The site on the hydrogenase maturation factor HypA poses a mixed chemical problem. A β-strand offers backbone groups for hydrogen bonding, the helix beside it presents nonpolar side chains, and charges of both signs lie around them. A binder has to accommodate all of this with one surface. All structures and binding outcomes here come from computation, and none has been measured.

The target sequence: MHELSLCRSLFEIVTRAAAGREVETVHLRVGQLRQVIPATLEYCWEMTCAHGPLAGSRLAVESVPVRLECHDCHATTLIEHALVLVCGQCGSGRVRPIEGEEFIVTTIDVRTQECADEAADREHKVSGASAGMAQTAQDGDN

The starting 65-residue minibinder: QLSLAEKVRRAIRRRRENEDGIVVFLLDEPTEEPIDEGKGSSRRRINIQYLIISKEDAEYLLNYQ

In silico complex, binder last:
Amino acid sequence: MHELSLCRSLFEIVTRAAAGREVETVHLRVGQLRQVIPATLEYCWEMTCAHGPLAGSRLAVESVPVRLECHDCHATTLIEHALVLVCGQCGSGRVRPIEGEEFIVTTIDVRTQECADEAADREHKVSGASAGMAQTAQDGDN
Amino acid sequence: QLSLAEKVRRAIRRRRENEDGIVVFLLDEPTEEPIDEGKGSSRRRINIQYLIISKEDAEYLLNYQ
Repeated sequence: MHELSLCRSLFEIVTRAAAGREVETVHLRVGQLRQVIPATLEYCWEMTCAHGPLAGSRLAVESVPVRLECHDCHATTLIEHALVLVCGQCGSGRVRPIEGEEFIVTTIDVRTQECADEAADREHKVSGASAGMAQTAQDGDN
Repeated sequence: QLSLAEKVRRAIRRRRENEDGIVVFLLDEPTEEPIDEGKGSSRRRINIQYLIISKEDAEYLLNYQ
């Protein structure tokens, strides 16, 4: 899997969730088993966002360590030195990761902007000439 | 605490398959909340919980005990 492909999917998700709002920060949880270097991902994100609606947003990457569940003794083991994936309790190799495989967009931080026209109108208290203000209250027919 | 595999199983009806063999799972219902970083702040946090994973890895995750 390619970091640019991940960033394209991330871009699509974030754009939809932001719904036209300015995005400041995208929070990710990335499992250590994904073997993704955060700086590389951050660079790919910057490139993916260049010249688009998410330009200037940043990634905040939280690294998720590997946690194993043993099939033999059912203990969990946190891997601090990720070269040996065995149960720390009984030494079994019959383990599965329950954490460490994540690539999860958890939250995004956005600015809820007042419409520029509304802010301009309030600042001037203008009788007349203010244009482009639209009431966007939507009714669902349900 | 649910494992990643259990979270994916719960989200399977809400998955999306994208280009390049990537699958996206919505792991929880989206919510929004204000961020209080100062008086008059217009900042909000959107909690979305999307897993992005290859189709191959998703299949492995769902089939592994």

At the start, binder Ser42 to Ile52 runs antiparallel to the target stretch from Phe103 to Thr112. Binder Ile48, Tyr50 and Ile52 also reach the target helix, while binder Leu4 rests against target Glu101 and Glu102. Each step is made from the reference, the best design so far, and its changes are carried forward only if it scores above that reference.

## Step 1: Gln1 and Ile22

Changing Gln1 to Leu and Ile22 to Lys has a negative predicted effect. Position 1 has no lasting target contact either way. Ile22 lies against target Ser5 and Leu6, which Lys only grazes, so a charge beside that leucine may be unwelcome.

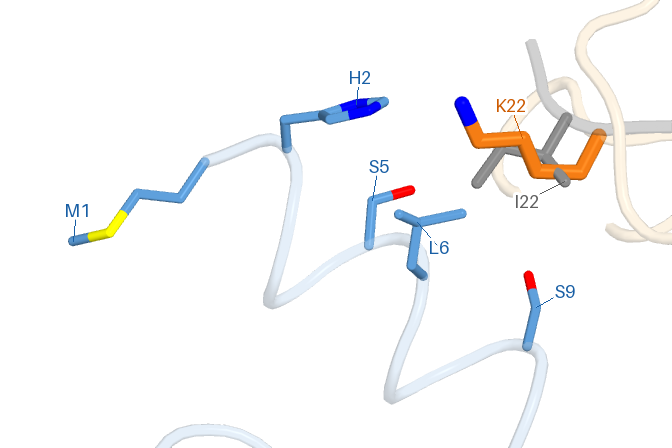
Ile22 to Lys near target Ser5, Leu6 and Ser9, with the old side chain gray, the new one orange and target residues blue. These views use one predicted model apiece and draw its polar contacts as dashes; only those that persist from model to model count as bonds in the text.

## Step 2: Arg45 and Gln65

With Arg45 to Leu and Gln65 to Ala, the design scores below the reference. Leu still meets target Thr107 but cannot replace the salt bridge to target Asp109. That seems the likelier cost, since Gln65 gives up only a glancing contact with target Arg96.

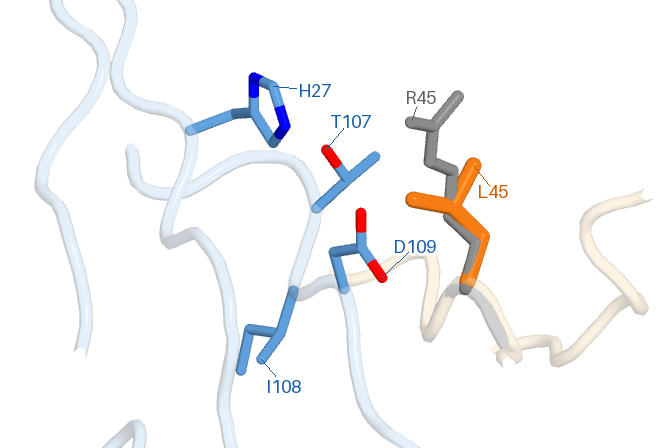
Arg45 to Leu beside target His27, Thr107 and Asp109.

## Step 3: Gln49 and Leu51

The predicted effect of Gln49 to Lys with Leu51 to Tyr is negative. Lys keeps the backbone pairing but loses glutamine's side-chain hydrogen bond and packing with target Thr106. Tyr stays on target Ile104 and reaches Glu102, while binder Leu4 leaves target Glu101. Either change could be responsible.

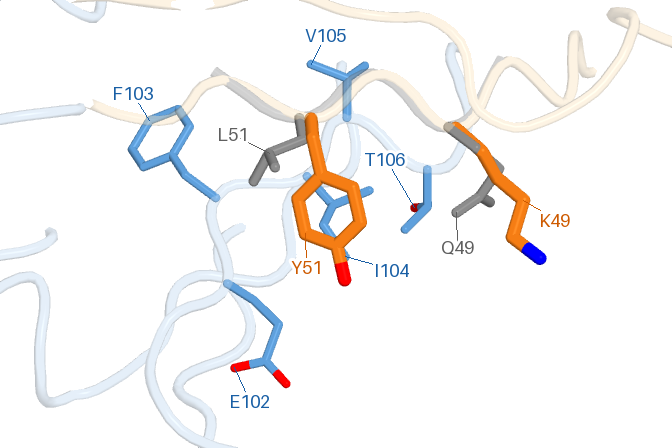
Gln49 to Lys and Leu51 to Tyr along target Glu102 to Thr106.

## Step 4: Arg44 and Ile52

Arg44 to Tyr with Ile52 to Leu scores below the reference. Tyr removes a positive charge near target Arg21, and Leu keeps isoleucine's contacts while adding target Leu6. Both look helpful, so although binder Leu27 loses target Ile104, the contacts do not readily explain the result.

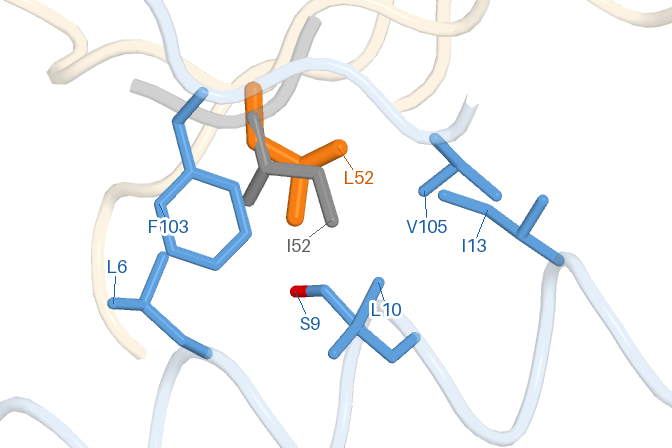
Ile52 to Leu among target Leu6, Leu10, Ile13 and Phe103.

## Step 5: Leu4 and Glu32

For Leu4 to Ala and Glu32 to Ala, the predicted effect is strongly negative. Leu4's packing against target Glu101 and Glu102 disappears, as does Glu32's salt bridge to target Arg21. These contacts may brace the strand pairing from opposite ends, though their contributions cannot be separated here.

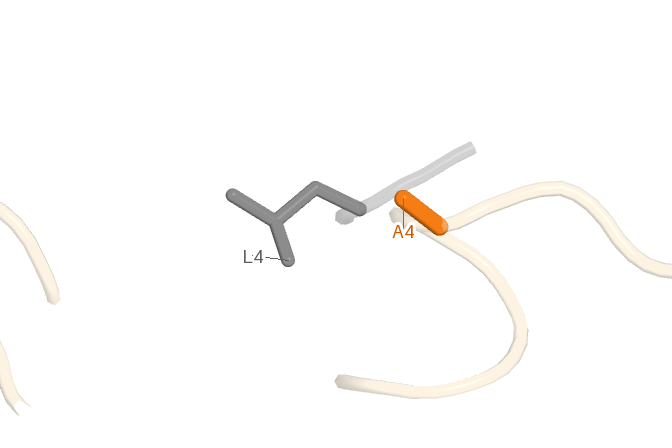
Leu4 to Ala, with the old binder laid onto the new pose and no target residue near enough to draw.

## Step 6: Asn18 and Glu19

Asn18 to Gln and Glu19 to Asp leave the design about level with the reference. The longer amide loses Asn18's hydrogen bond to target Ser9, and neither acid at 19 holds a target contact. That hydrogen bond appears dispensable, perhaps because water can replace it.

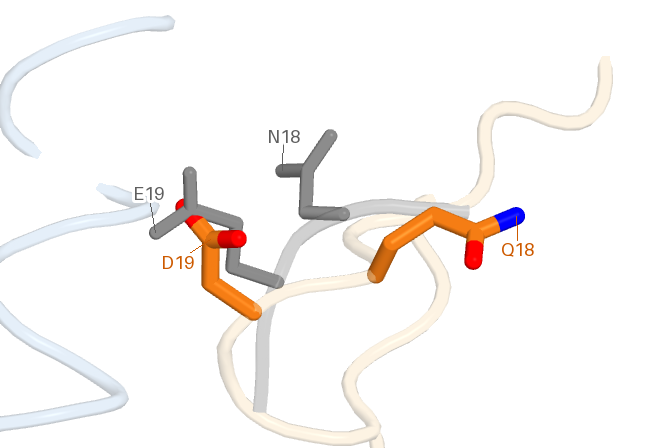
Asn18 to Gln and Glu19 to Asp, with the old binder overlaid on the new pose and no target residue within drawing range.

## Step 7: Arg44 and Leu51

Combining Arg44 to His with Leu51 to Phe scores far below the reference. His keeps the backbone bond to target Val110 but leaves Thr112, and Phe remains on target Ile104. Binder Leu4, Asn18 and Ile52 also lose contacts, suggesting that the disturbance spreads along the interface.

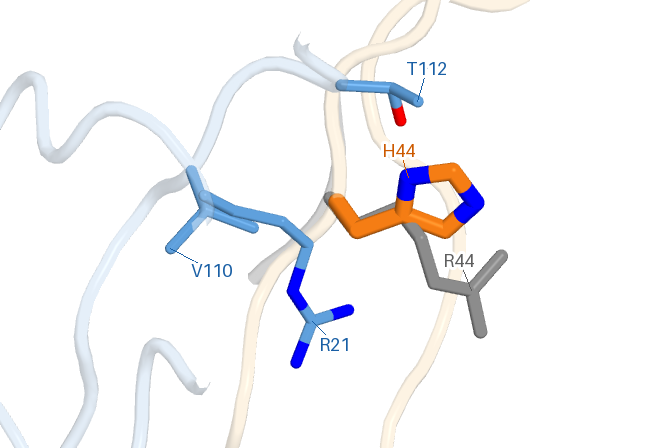
Arg44 to His near target Arg21, Val110 and Thr112.

## Step 8: Ile48 and Ile52

The predicted effect of Ile48 to Leu with Ile52 to Leu is roughly neutral. Leu48 keeps target Ala17 but loses Val105, Leu52 adds target Leu6, and both retain their backbone bonds. This nonpolar surface seems to accept different branching at the same side-chain volume.

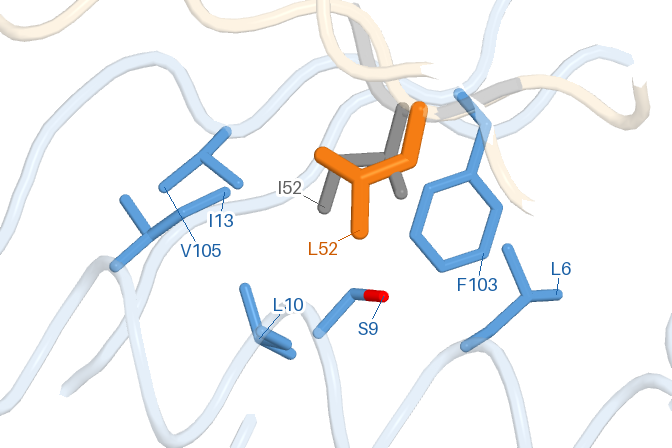
Ile52 to Leu beside target Leu6, Ser9, Ile13 and Phe103.

## Step 9: Leu4 and Glu19

Leu4 to Asp together with Glu19 to Leu has a large negative predicted effect. Asp loses the contact with target Glu101 and Glu102, while Leu19 merely brushes target Ser9 and Glu12. Leucine can rest on the methylene groups of a glutamate, whereas a short acid is probably repelled.

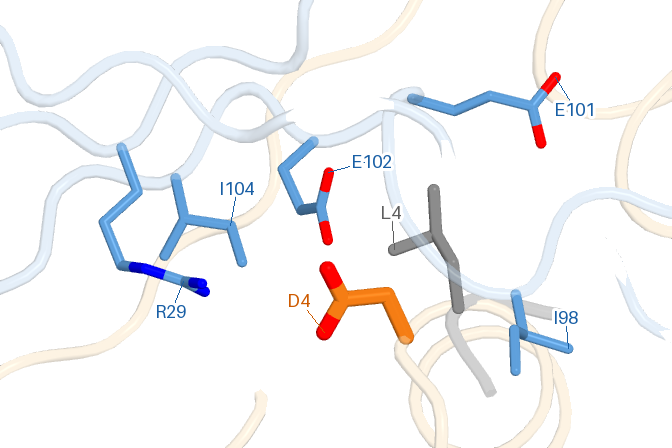
Leu4 to Asp near target Ile98, Glu101 and Glu102.

## Step 10: Ile52 and Tyr64

After Ile52 to Val and Tyr64 to Gln, the design scores below the reference. Val holds target Phe103 and the backbone bonds but no longer reaches Ser9, Leu10 or Ile13 on the target helix. Gln loses the tyrosine's contact with target Arg96. Either loss of packing could matter.

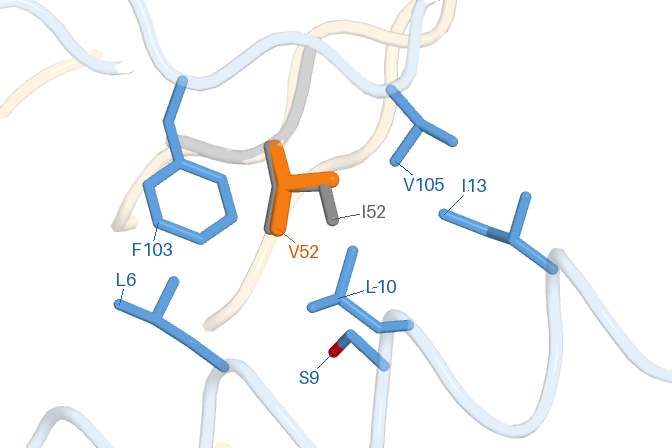
Ile52 to Val with target Ser9, Leu10, Ile13 and Phe103.

## Step 11: Ile46 and Ile52

Ile46 to Leu with Ile52 to Arg scores far below the reference. Leu46 keeps its contacts with target Ile108 and Val110 and adds Arg21. Arg52 loses every steady contact, including the backbone bonds to target Arg34 and Phe103, and the binder shifts. The likely cause is a long, charged side chain at a largely nonpolar site.

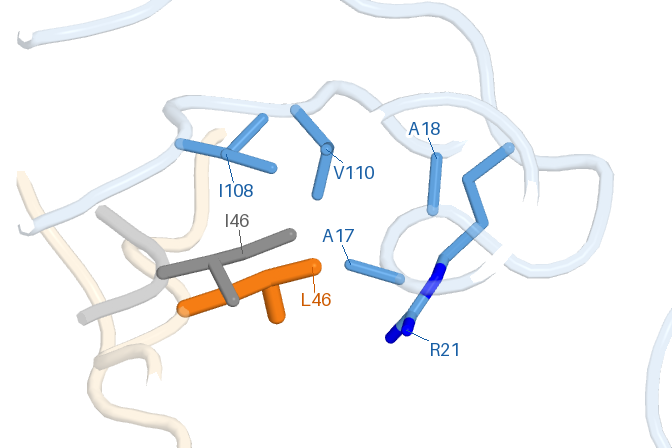
Ile46 to Leu near target Arg21, Ile108 and Val110.

## Step 12: Arg44 and Leu51

Changing Arg44 to Lys and Leu51 to Gln gives a negative predicted effect. Lys remains close to the like charge of target Arg21 and loses Thr112. Gln still touches target Ile104, though an amide is presumably a poorer partner for it. The binder also shifts, with its Val24 leaving target Ile13.

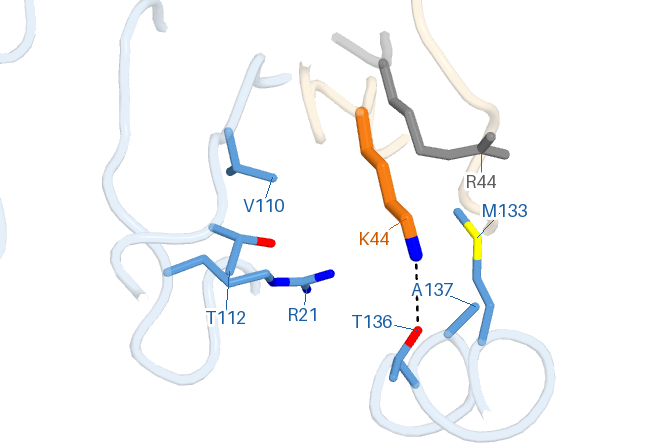
Arg44 to Lys beside target Arg21, Val110 and Thr112.

## Step 13: Asn47 and Ile48

With Asn47 to Thr and Ile48 to Leu, the prediction is essentially unchanged. Thr, another small polar residue, takes over the contact with target Thr107. Leu48 again gives up target Val105 while keeping Ala17 and the backbone bond to Thr106.

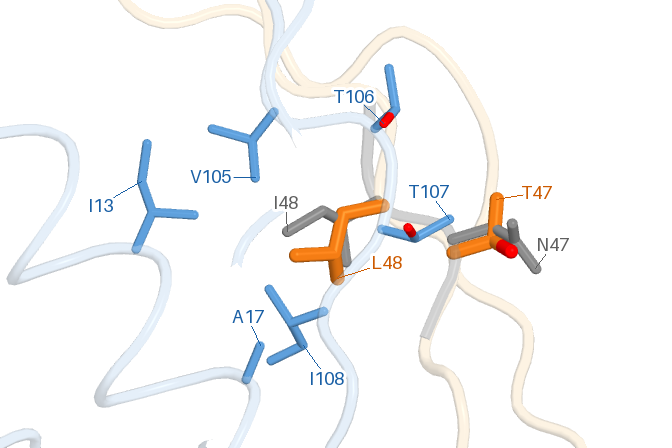
Asn47 to Thr and Ile48 to Leu near target Ala17, Val105 and Thr107.

## Step 14: Ile46 and Leu61

The predicted effect of Ile46 to Tyr with Leu61 to Lys is strongly negative. The binder can no longer be placed reliably, so its new contacts are unknown. In the reference, Ile46 fits against target Ile108 and Val110, and Leu61 only skims target Glu101. Tyr may be too bulky, or Lys may unsettle the binder's own helix.

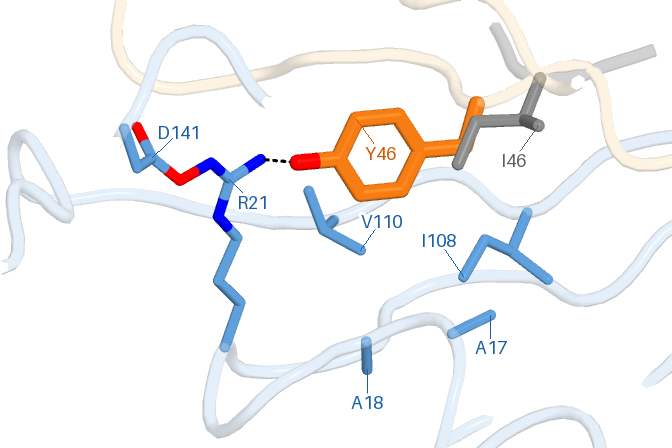
Ile46 to Tyr with target Ala17, Arg21, Ile108 and Val110.

## Step 15: Asp20 and Ile48

Asp20 to Asn with Ile48 to Leu scores above the reference, and both changes are carried forward. Asn gives up the salt bridge to target Arg8 and makes only faint contact there. Leu48 now spans target Ala17, Val105 and Ile108, and that broader nonpolar contact may help. Since Leu48 brings no gain in its earlier pairings, however, Asn20 or the combination may matter.

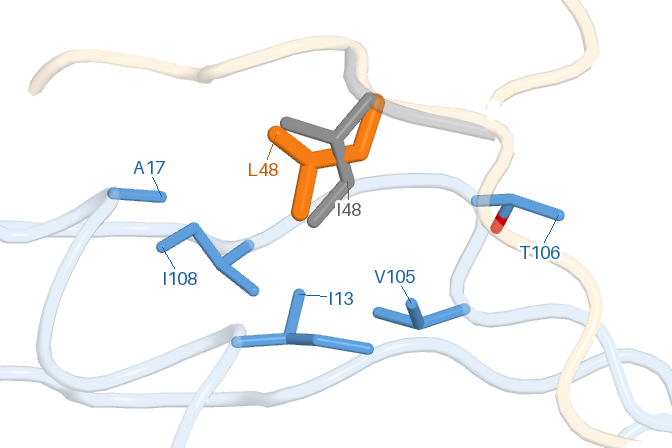
Ile48 to Leu among target Ala17, Val105 and Ile108.

## Step 16: Ile22 and Ile52

Adding Ile22 to Met and Ile52 to Leu has a positive predicted effect, and this design becomes the reference. Met trades target Ser5 for light contact with Leu6 and Ser9. Leu52 keeps target Ser9, Ile13 and Phe103 but loses Leu6 and Leu10. Local packing does not explain the gain, but binder Gln49 gains hydrogen bonds to target Thr106, so the strands may sit together better.

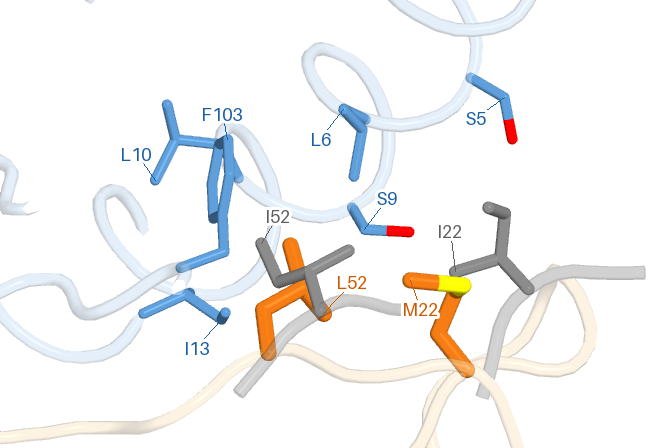
Ile22 to Met and Ile52 to Leu near target Leu6, Ser9, Ile13 and Phe103.

## Step 17: Gln49 and Leu61

Gln49 to Asn with Leu61 to Tyr scores below the new reference. The shorter Asn keeps the backbone pairing but loses the side-chain bond and packing with target Thr106, and binder Leu48 leaves target Ile108. Tyr gains a hydrogen bond to target Glu101, which either fails to compensate or comes at a cost of its own.

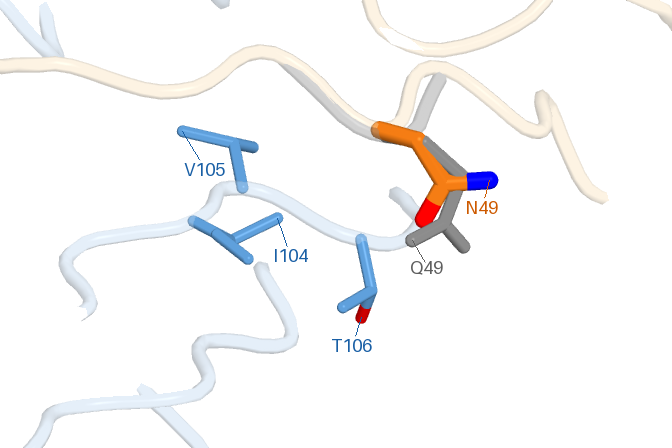
Gln49 to Asn beside target Ile104, Val105 and Thr106.

## Step 18: Val24 and Asn47

For Val24 to Ile and Asn47 to Thr, the predicted effect is negative. Ile24 keeps the contact with target Ile13, and Thr47 sits more firmly against target Thr107. Binder Gln49, however, loses its side-chain bond to target Thr106, hinting that the altered packing disturbs the fit of the strands.

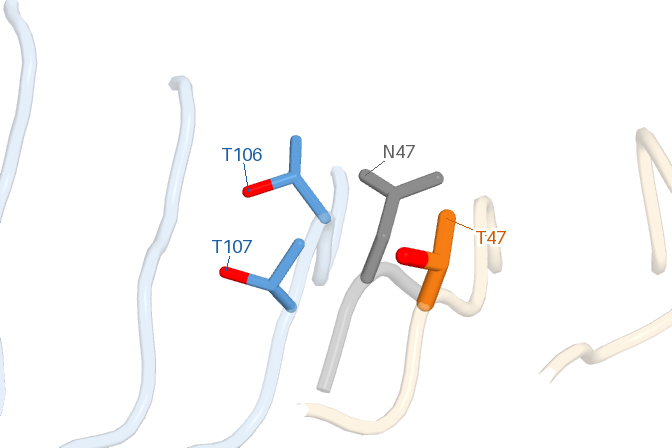
Asn47 to Thr next to target Thr106 and Thr107.

## Step 19: Leu4 and Gln49

Leu4 to Val with Gln49 to Asn scores about level with the reference. Val preserves the contact with target Glu101 and Glu102 that Ala and Asp lose. Asn again drops the side-chain contacts with target Thr106, so these appear not to be essential, and step 17 cannot safely be blamed on Asn alone.

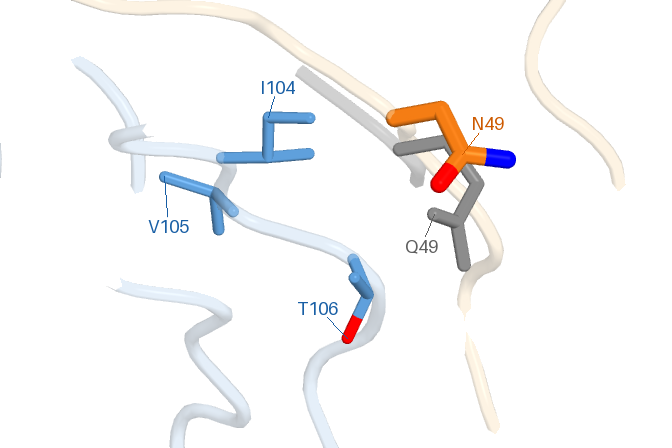
Gln49 to Asn along target Ile104 to Thr106.

## The resulting design

The best design is that of step 16, carrying Asp20 to Asn, Ile22 to Met, Ile48 to Leu and Ile52 to Leu. It scores far above the start, and its interface is predicted with confidence.

Its sequence: QLSLAEKVRRAIRRRRENENGMVVFLLDEPTEEPIDEGKGSSRRRINLQYLLISKEDAEYLLNYQ

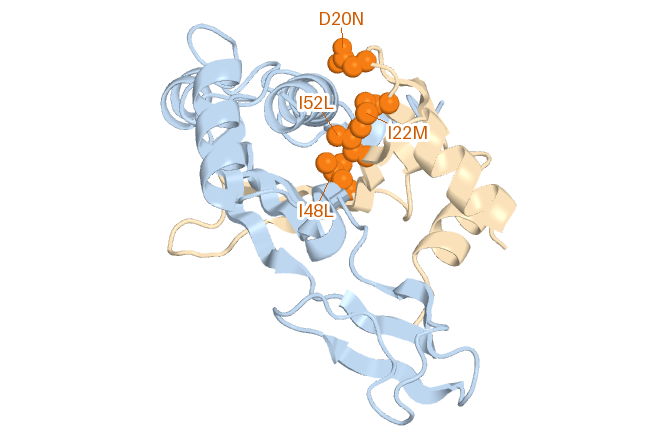
The whole final complex, with the target pale blue, the binder pale orange and the side chains that differ from the start as orange spheres.

## What this target wants

The predictions favor a binder whose residues 42 to 52 pair with the backbone of target Phe103 to Thr112 and present medium-sized aliphatic side chains at 46, 48 and 52. The best combination seen is Ile, Leu and Leu, together with Asn20 and Met22, while binder Val24 and Tyr50 cover target Ile13. Around this core, the favored designs keep a branched nonpolar residue at 4, Leu51 against target Ile104, Gln49 against target Thr106, and Arg at 44. They also keep salt bridges from Glu32 to target Arg21 and from Arg45 to target Asp109, whereas the one to target Arg8 appears expendable.

Because every step pairs two changes, lessons about single positions remain inferences. The predictions argue most strongly against a charged residue at 52, a tiny or acidic one at 4, and possibly a large ring at 46. They also disfavor designs with Lys at 22, Val at 52, or the tested replacements for Arg44 and Leu51. Overall, they favor modest changes that preserve both the backbone pairing and the nonpolar packing beside it.